# Minibinder design against a small secreted protein from Sordariomycetes

The target is a small secreted protein from Sordariomycetes.

Target sequence: MIAPKVFALGSLVAGAIAGPVTAPSPVSEAEFNDIVKRAEGIHLVNCKDGATNIYSVVVYCANDSNCNFRPSSSNACYPTSGVMAWEGGGQSCGFSTGVYFSWNIQSDAQTKANYSKVGTGGNGFRDYTIYKDDQHHMYTDSDGHSCKSIYYAV

Starting binder sequence: QLSAMEKAQQLIALLEKYMKKNGGDKFMKDFKKAVEQDPGATAKELIPMIQITLERFLQHKAQQ

Predicted starting complex, target first:
């Protein structure tokens, strides 16, 4: 049995004329899949003893914007001797490498939905936008304290 | 030839489609609230919001 031939009829000519086959392409699946690839980023982290925050740390992620592991000492900056009030006027932390990270997070940031833009930051080399994170567990410190991501800078 | 904002909007549509298919409705709800709270957000600001939303969902899925 011979398969029927497909013929270009008048309706196909109308279809070819009506179709905007040269229209700009939408965002490809490849572009969408690439949005999660690793990048430089910073987390503003609170660490807990049970339910109580006991200290804060700024965590630098050179190659993993998500960096859900305990940072090396050169990638951890302790902005105060206890828990940091992240929100309010501009603030900073100096890493042992000599690089500073500064941030300015709006006072009402914790009232915003997760992933909201809540501030800006910088390290003297580039600018960052700061987003409200979801307080997911990032790592457990050497003393067994749970460390959670409060804000995320990229 | 898409503008940066048109690209961001198409990425949002793809994010929503992905989240509906994969059980990410809670994450998509949070994302939509974040966008609604900043109606003047630029494409430069929206792209990282899309990225973080998807990354947090993928982390959640990996824990199950």
């Amino acid at each position: 049995m011979i398969a029927p031939k497909v013929f270009a009829l008048g309706s196909l000519v109308a279809g070819a004329i009506a179709g905007p086959v040269t229209a700009p392409s939408p965002v490809s699946e490849a572009e969408f899949n690439d949005i999660v690839k690793r990048a430089e980023g910073i987390h503003l982290v609170n660490c807990k003893d049970g339910a109580t925050n006991i200290y804060s740390v700024v965590v630098y992620c050179a190659n993993d914007s998500n960096c859900n592991f305990r940072p090396s000492s050169s990638n951890a900056c302790y902005p105060t001797s206890g828990v940091m009030a992240w929100e309010g006027g501009g603030q900073s932390c100096g890493f042992s490498t000599g690089v500073y990270f500064s941030w300015n997070i709006q006072s009402d940031a914790q009232t915003k939905a997760n992933y909201s833009k809540v501030g800006t930051g910088g390290n003297g080399f580039r600018d960052y936008t700061i987003y409200k994170d979801d307080q997911h567990h990032m790592y457990t410190d050497s003393d067994g304290h749970s460390c959670k991501s409060i804000y995320y800078a990229v | 030839q898409l503008s940066a904002m048109e690209k961001a909007q198409q990425l949002i549509a793809l994010l929503e489609k992905y989240m509906k298919k994969n059980g990410g409705d809670k994450f998509m709800k949070d994302f939509k609230k974040a966008v609604e709270q900043d109606p003047g957000a630029t494409a430069k600001e929206l792209i990282p919001m899309i990225q973080i939303t998807l990354e947090r969902f993928l982390q959640h899925k990996a824990q199950q």

All structures and outcomes here are computed predictions, and none has been checked by experiment.

## Binder helices 2 and 3

K33L, in helix 2, leaves predicted affinity about the same. Binder Lys33 rests against target Ala113, while leucine only grazes it, which suggests that this contact contributes little. The starting design remains the running best.

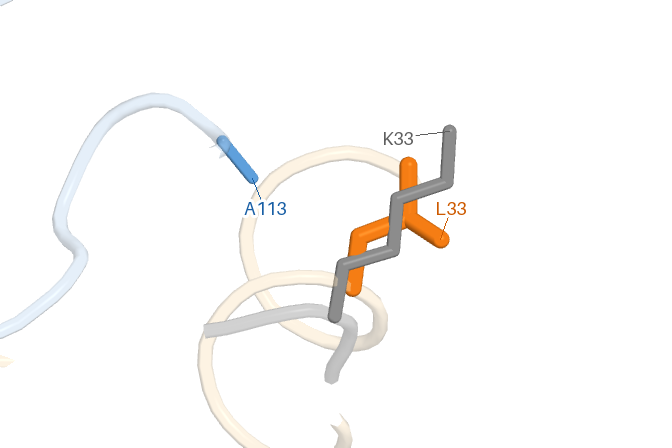
K33L beside target Ala113, with the old side chain in gray, the new one in orange and the target in blue. Throughout, dashed lines are the polar contacts of just the one model drawn; the discussion ignores those that don't recur across predictions.

Q37E/E55R, in helices 2 and 3, gives higher predicted affinity. Binder Glu37 keeps the glutamine's contact with target Lys112 and its hydrogen bonds to Ser116 and the Ala113 backbone. Binder Arg55 trades the glutamate's hydrogen bond to target Ser65 for a salt bridge with target Asp64, which also gains a salt bridge from binder Arg56 and a backbone hydrogen bond from binder Gln59. Replacing a negative charge with a positive one beside that aspartate is a plausible explanation, though neither change is tested alone. Both are carried forward.

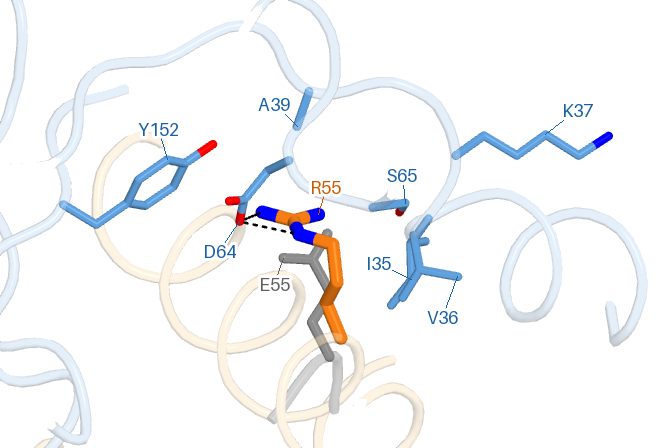
E55R with target Val36, Asp64, Ser65 and Tyr152.

With L46F/I52E, both in helix 3, predicted affinity is much lower. In the running best, binder Leu46 has no consistent partner on the target, while Ile52 nestles among target Tyr115, Tyr131 and Tyr152. The variant cannot be placed reliably, so its contacts are unknown. Burying a carboxylate among aromatic rings is probably costly, although the phenylalanine may share the blame. Neither change is kept.

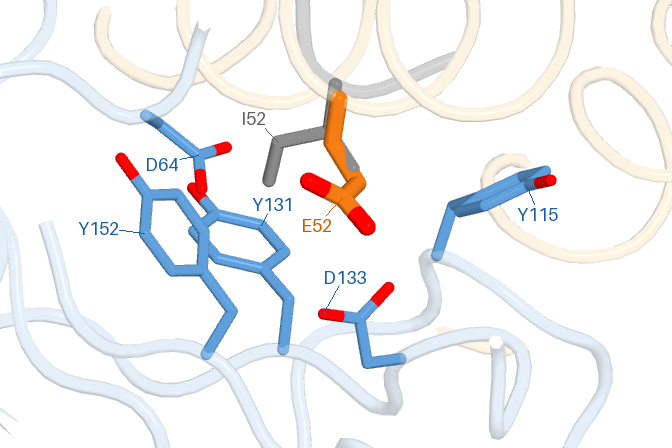
I52E laid onto the earlier design's pose, among target Tyr115, Tyr131 and Tyr152.

For D30T/L46Y, predicted affinity is far lower, and the pair is dropped. Binder Thr30 still touches target Asn114 and Tyr115 from helix 2 but lacks the aspartate's hydrogen bond to Asn114, and binder Arg55 loses contact with target Ser65. Binder position 46 has no regular target contact with either side chain. The lost hydrogen bond may matter, but these modest differences do not clearly explain so large a fall.

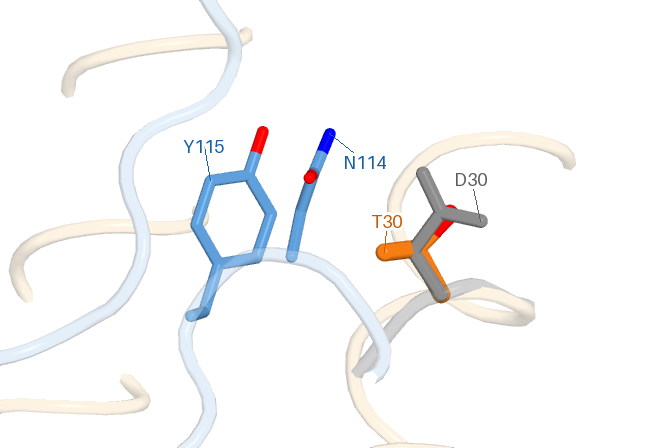
D30T beside target Asn114 and Tyr115, with the old binder laid onto the new pose.

A34L/E45S also has much lower predicted affinity and is set aside. In the running best, binder Ala34 in helix 2 sits against target Ser116, and binder Glu45 in helix 3 forms a salt bridge with target Lys117. The variant's binding position is uncertain. Leucine may crowd a place where the helix lies close to the target loop, and serine cannot supply the charge pair, but the two effects cannot be separated.

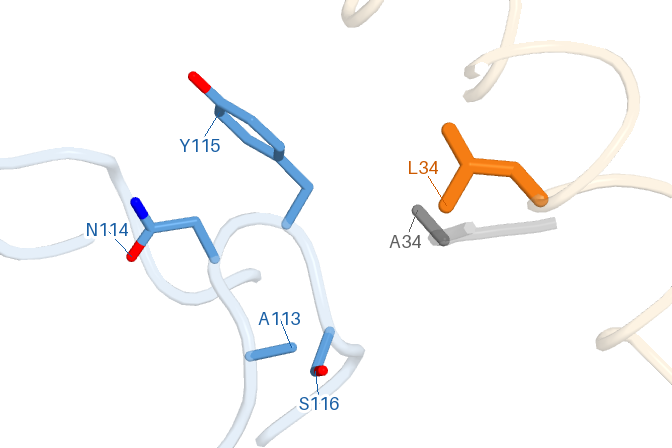
A34L beside target Ala113, Asn114, Tyr115 and Ser116.

## Binder helices 1 and 2

L15I/A34E takes predicted affinity far lower, leaving the running best as it is. Binder Leu15 in helix 1 normally meets target Phe32, and Ala34 meets target Ser116, but the variant yields no dependable complex. A second, larger replacement for alanine faring badly fits the idea of limited room. However, isoleucine branches close to the backbone and could also disturb helix 1 or its fit to the target.

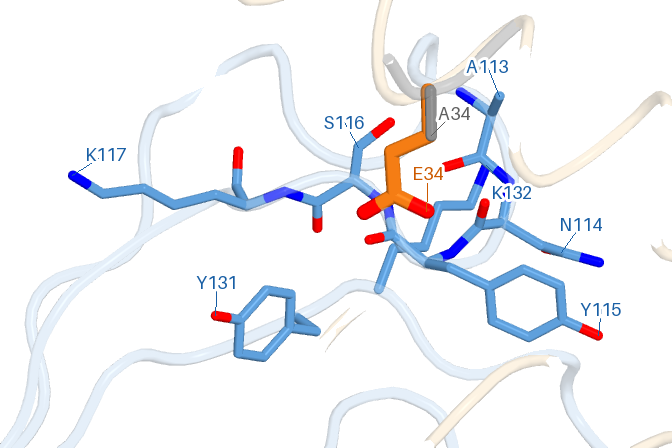
A34E laid onto the earlier design's pose, near target Tyr115, Ser116, Lys117 and Tyr131.

After K7I, in helix 1, predicted affinity is essentially unchanged. The salt bridge from binder Lys7 to target Glu31 gives way to glancing contacts with target Leu9 and Leu12, and binder Leu11 loses touch with target Ile35. The salt bridge appears dispensable, as charge pairs exposed to water often are. The running best retains lysine.

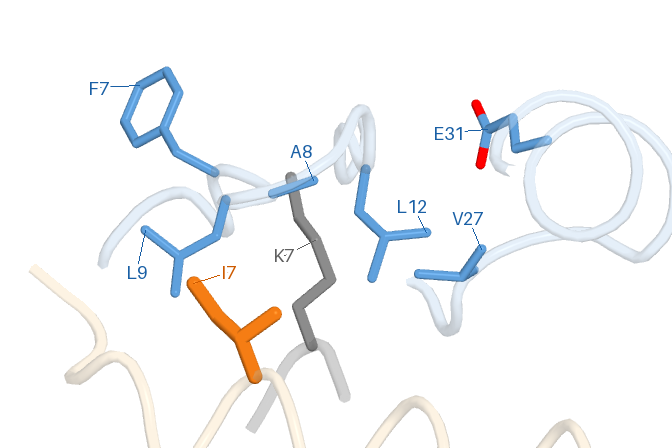
K7I with target Leu9, Leu12, Val27 and Glu31.

## Charged positions on helices 2 and 3

R56K, in helix 3, makes predicted affinity much lower. Binder Arg56 forms salt bridges with target Asp64, Asp133 and Asp134 and lies against Tyr115 and His136. With lysine, the binder has no well-defined placement. Positive charge alone seems insufficient: arginine's flat guanidinium group reaches farther, donates hydrogen bonds in several directions and can lie along aromatic rings. Arginine stays.

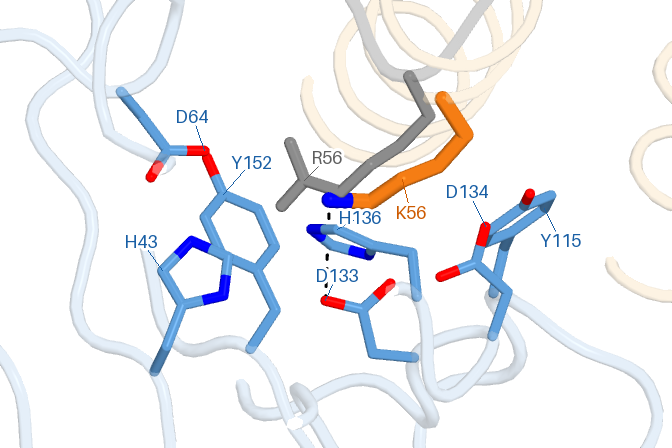
R56K among target Asp64, Tyr115, Asp133, Asp134 and His136.

The helix 2 change K32W gives far lower predicted affinity and is not kept. Binder Lys32 makes no lasting target contact, whereas tryptophan touches Lys5 and Val6 near the target's N-terminus, outside the main site. These contacts do not explain the loss, but they show that an added contact need not improve a design.

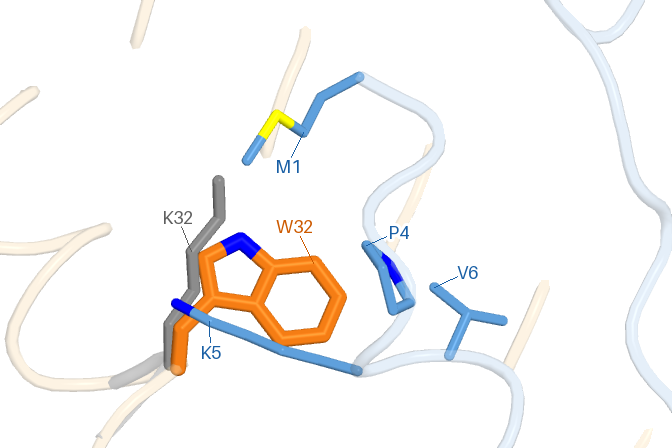
K32W near target Met1, Pro4, Lys5 and Val6.

With E45K/M49R, a turn apart on helix 3, predicted affinity is again much lower. In the running best, binder Glu45 pairs with target Lys117 and binder Met49 leans on target Tyr131. The variant's contacts cannot be read with confidence. Adding positive charges near Lys117 probably turns attraction into repulsion, and losing methionine's nonpolar contact may add to the cost. Both changes are discarded.

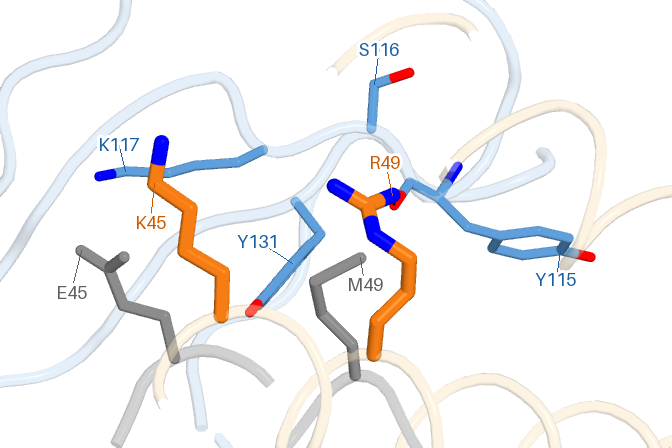
E45K/M49R with target Tyr115, Ser116, Lys117 and Tyr131.

## Along helix 3

L54Y lowers predicted affinity, so leucine stays. Binder Leu54 fits against a hydrophobic patch formed by Phe32, Ile35 and Val36 on a target helix. Tyrosine keeps the Phe32 and Val36 contacts and adds a hydrogen bond to target Asn33, but no longer meets Ile35. Binder Tyr18 also loses contact with target Phe32, while binder Gln51 gains one with target Val36. The new hydrogen bond apparently does not repay the cost of fitting tyrosine here.

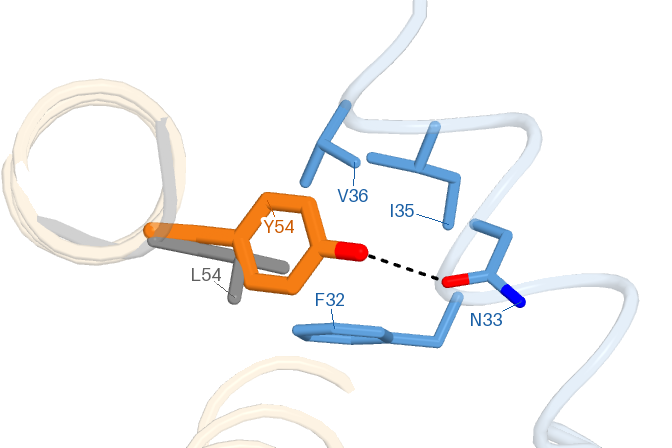
L54Y against target Phe32, Asn33, Ile35 and Val36.

P48E raises predicted affinity and joins the running best. Binder Pro48 simply touches Tyr131 on a target strand, whereas glutamate also hydrogen bonds to it and reaches target Val154. Elsewhere, binder Ala34 gains contact with target Tyr115, and binder Glu45 loses its backbone hydrogen bond to target Tyr131. The benefit may come from the new side-chain hydrogen bond, from a more regular helix once proline is gone, or from both.

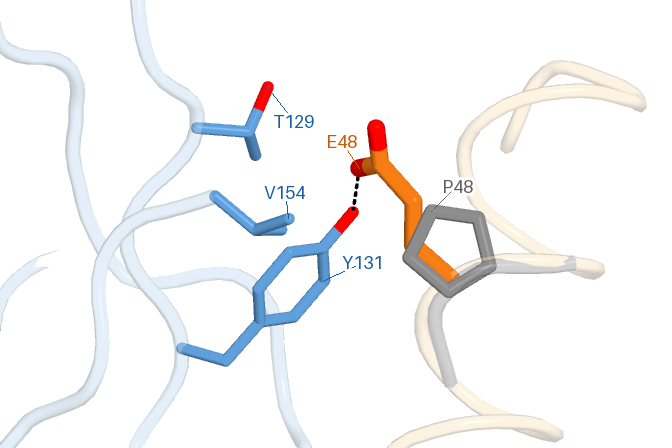
P48E beside target Thr129, Tyr131 and Val154.

For L54F, predicted affinity is level with the running best, which keeps leucine. Like tyrosine, phenylalanine touches target Phe32 and Val36 but not Ile35, and it brings the same shifts at binder Tyr18 and Gln51. Those shared shifts are therefore unlikely to explain the tyrosine result alone. The polar hydroxyl is a likelier cause than ring size, although the two variants also differ at binder position 48.

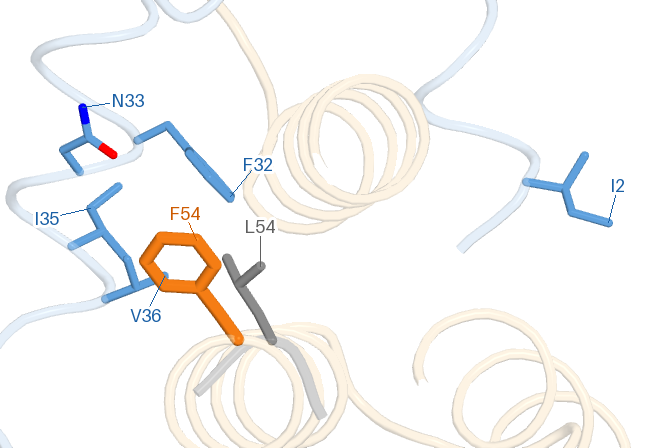
L54F against target Phe32, Asn33, Ile35 and Val36.

L58E, toward the end of helix 3, makes no appreciable difference to predicted affinity and is not adopted. Binder Leu58 only brushes target Val36 in the running best, and glutamate finds no stable partner. The position seems to lie at the rim of the interface, where a charged side chain can face water.

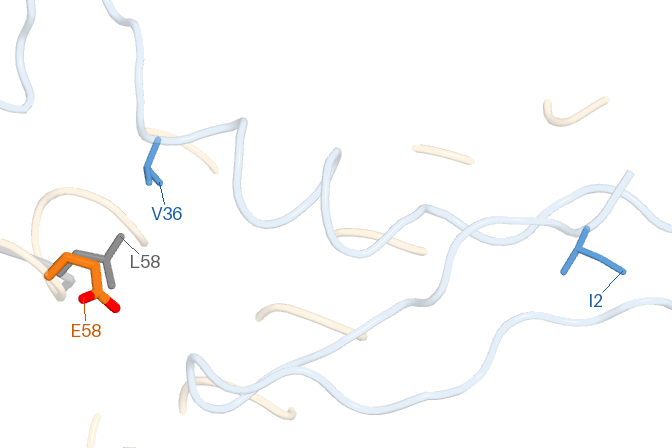
L58E with target Ile2 and Val36.

## Around target Tyr115, and the binder's loops

A34Y/R56F has much lower predicted affinity, and neither change is retained. In the running best, binder Ala34 tucks against target Tyr115 and Ser116, and binder Arg56 forms salt bridges with target Asp64 and Asp133. No trustworthy arrangement emerges for the variant. Phenylalanine cannot pair with the aspartates, and tyrosine probably needs more room than alanine leaves, so either change could account for the result.

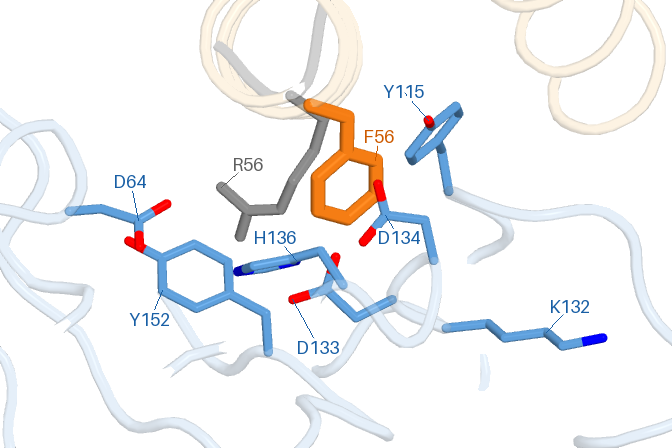
R56F laid onto the earlier design's pose, among target Asp64, Tyr115, Asp133, Asp134 and His136.

With T53V, in helix 3, predicted affinity holds steady. Valine has nearly the shape of threonine and preserves its contact with target Tyr115, so the hydroxyl appears unnecessary. Binder Asp30 loses its hydrogen bond to target Asn114 without evident cost, which argues against that bond alone explaining the D30T/L46Y result. The running best keeps threonine.

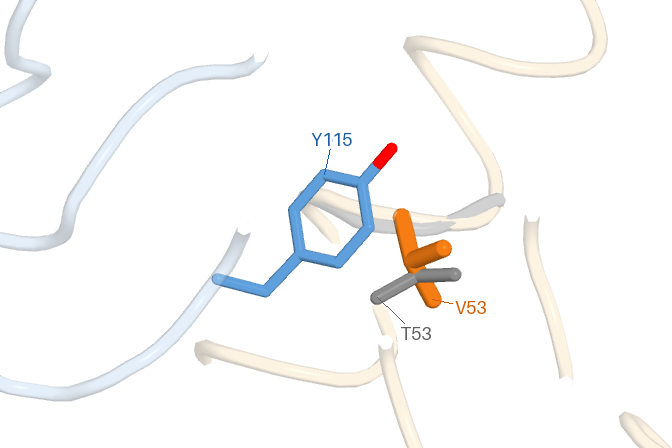
T53V beside target Tyr115.

L2H/D38K, both in binder loops, sends predicted affinity far lower and is dropped. Binder Leu2 and Asp38 make only faint contact with target Ser25 and Lys117, respectively, and the variant's placement is unresolved. A lysine near target Lys117 might be repelled, but such light contacts leave the size of the loss unexplained.

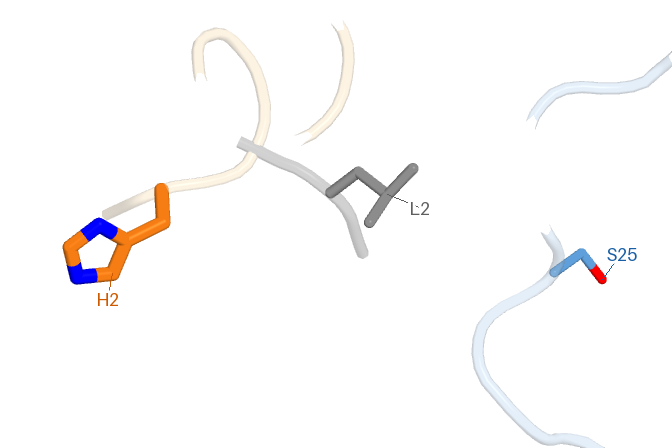
L2H laid onto the earlier design's pose, near target Ser25.

R56H, in helix 3, leaves predicted affinity much lower, so arginine is retained. Histidine still touches target Tyr115, Asp133 and His136 and hydrogen bonds to Asp133, while binder Arg55 gains a hydrogen bond to target Tyr152. However, the salt bridges from position 56 to target Asp64 and Asp133 are gone. Histidine is shorter and mostly neutral, and together with the lysine result this suggests that the site needs arginine's reach and shape as well as its charge.

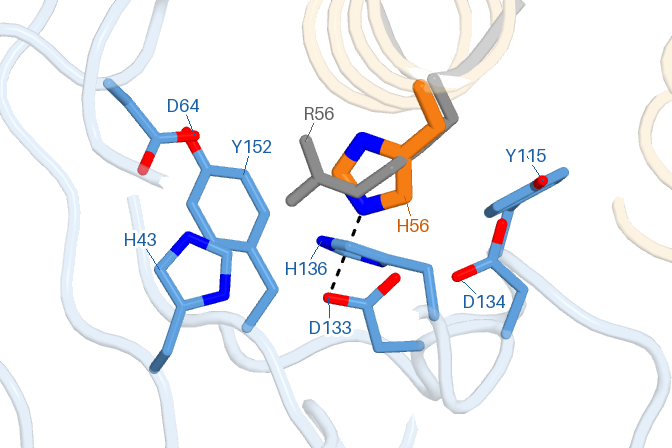
R56H among target Asp64, Tyr115, Asp133, His136 and Tyr152.

## The whole interface

The best design overall is Q37E/P48E/E55R, whose predicted affinity is much higher than that of the starting design and whose interface is modelled with confidence.

Final binder sequence: QLSAMEKAQQLIALLEKYMKKNGGDKFMKDFKKAVEEDPGATAKELIEMIQITLRRFLQHKAQQ

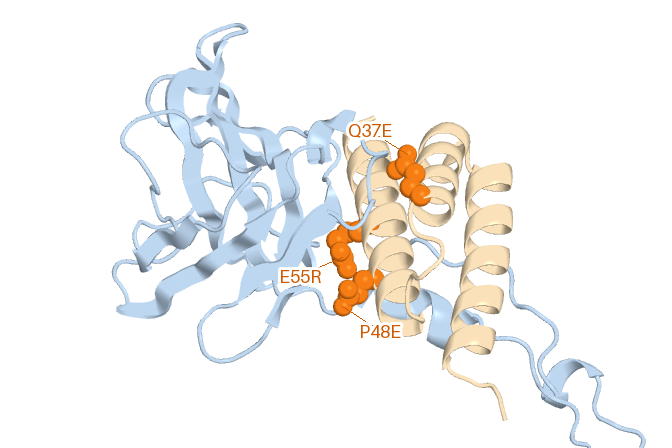
The final complex, with the target in pale blue, the binder in pale orange and the Q37E/P48E/E55R side chains as orange spheres.

## What this target wants from a binder

The predictions favor a helix 3 that matches the target's acidic and aromatic residues. The clearest requirement is binder Arg56, facing target Asp64, Asp133 and Tyr115, where neither lysine nor histidine substitutes. Glutamate is favored over proline at binder position 48, beside target Tyr131. Binder Arg55 and Glu37 are favored as a pair, with the arginine meeting target Asp64.

Paired changes give weaker support for keeping a hydrophobic Ile52 among the target's tyrosines, a small Ala34 against target Ser116, an acidic Glu45 opposite target Lys117, and Met49 on target Tyr131. The patch around target Phe32 is covered by binder Leu11, Leu14, Leu15, Tyr18 and Leu54, and position 54 accepts leucine or phenylalanine more readily than tyrosine.

Binder positions 7, 33, 53 and 58 tolerate the changes tried, without gain. The predictions argue against replacing Arg56 or placing tryptophan at binder position 32 and, more tentatively, against a charge at position 52, bulk at position 34 and positive charge near target Lys117.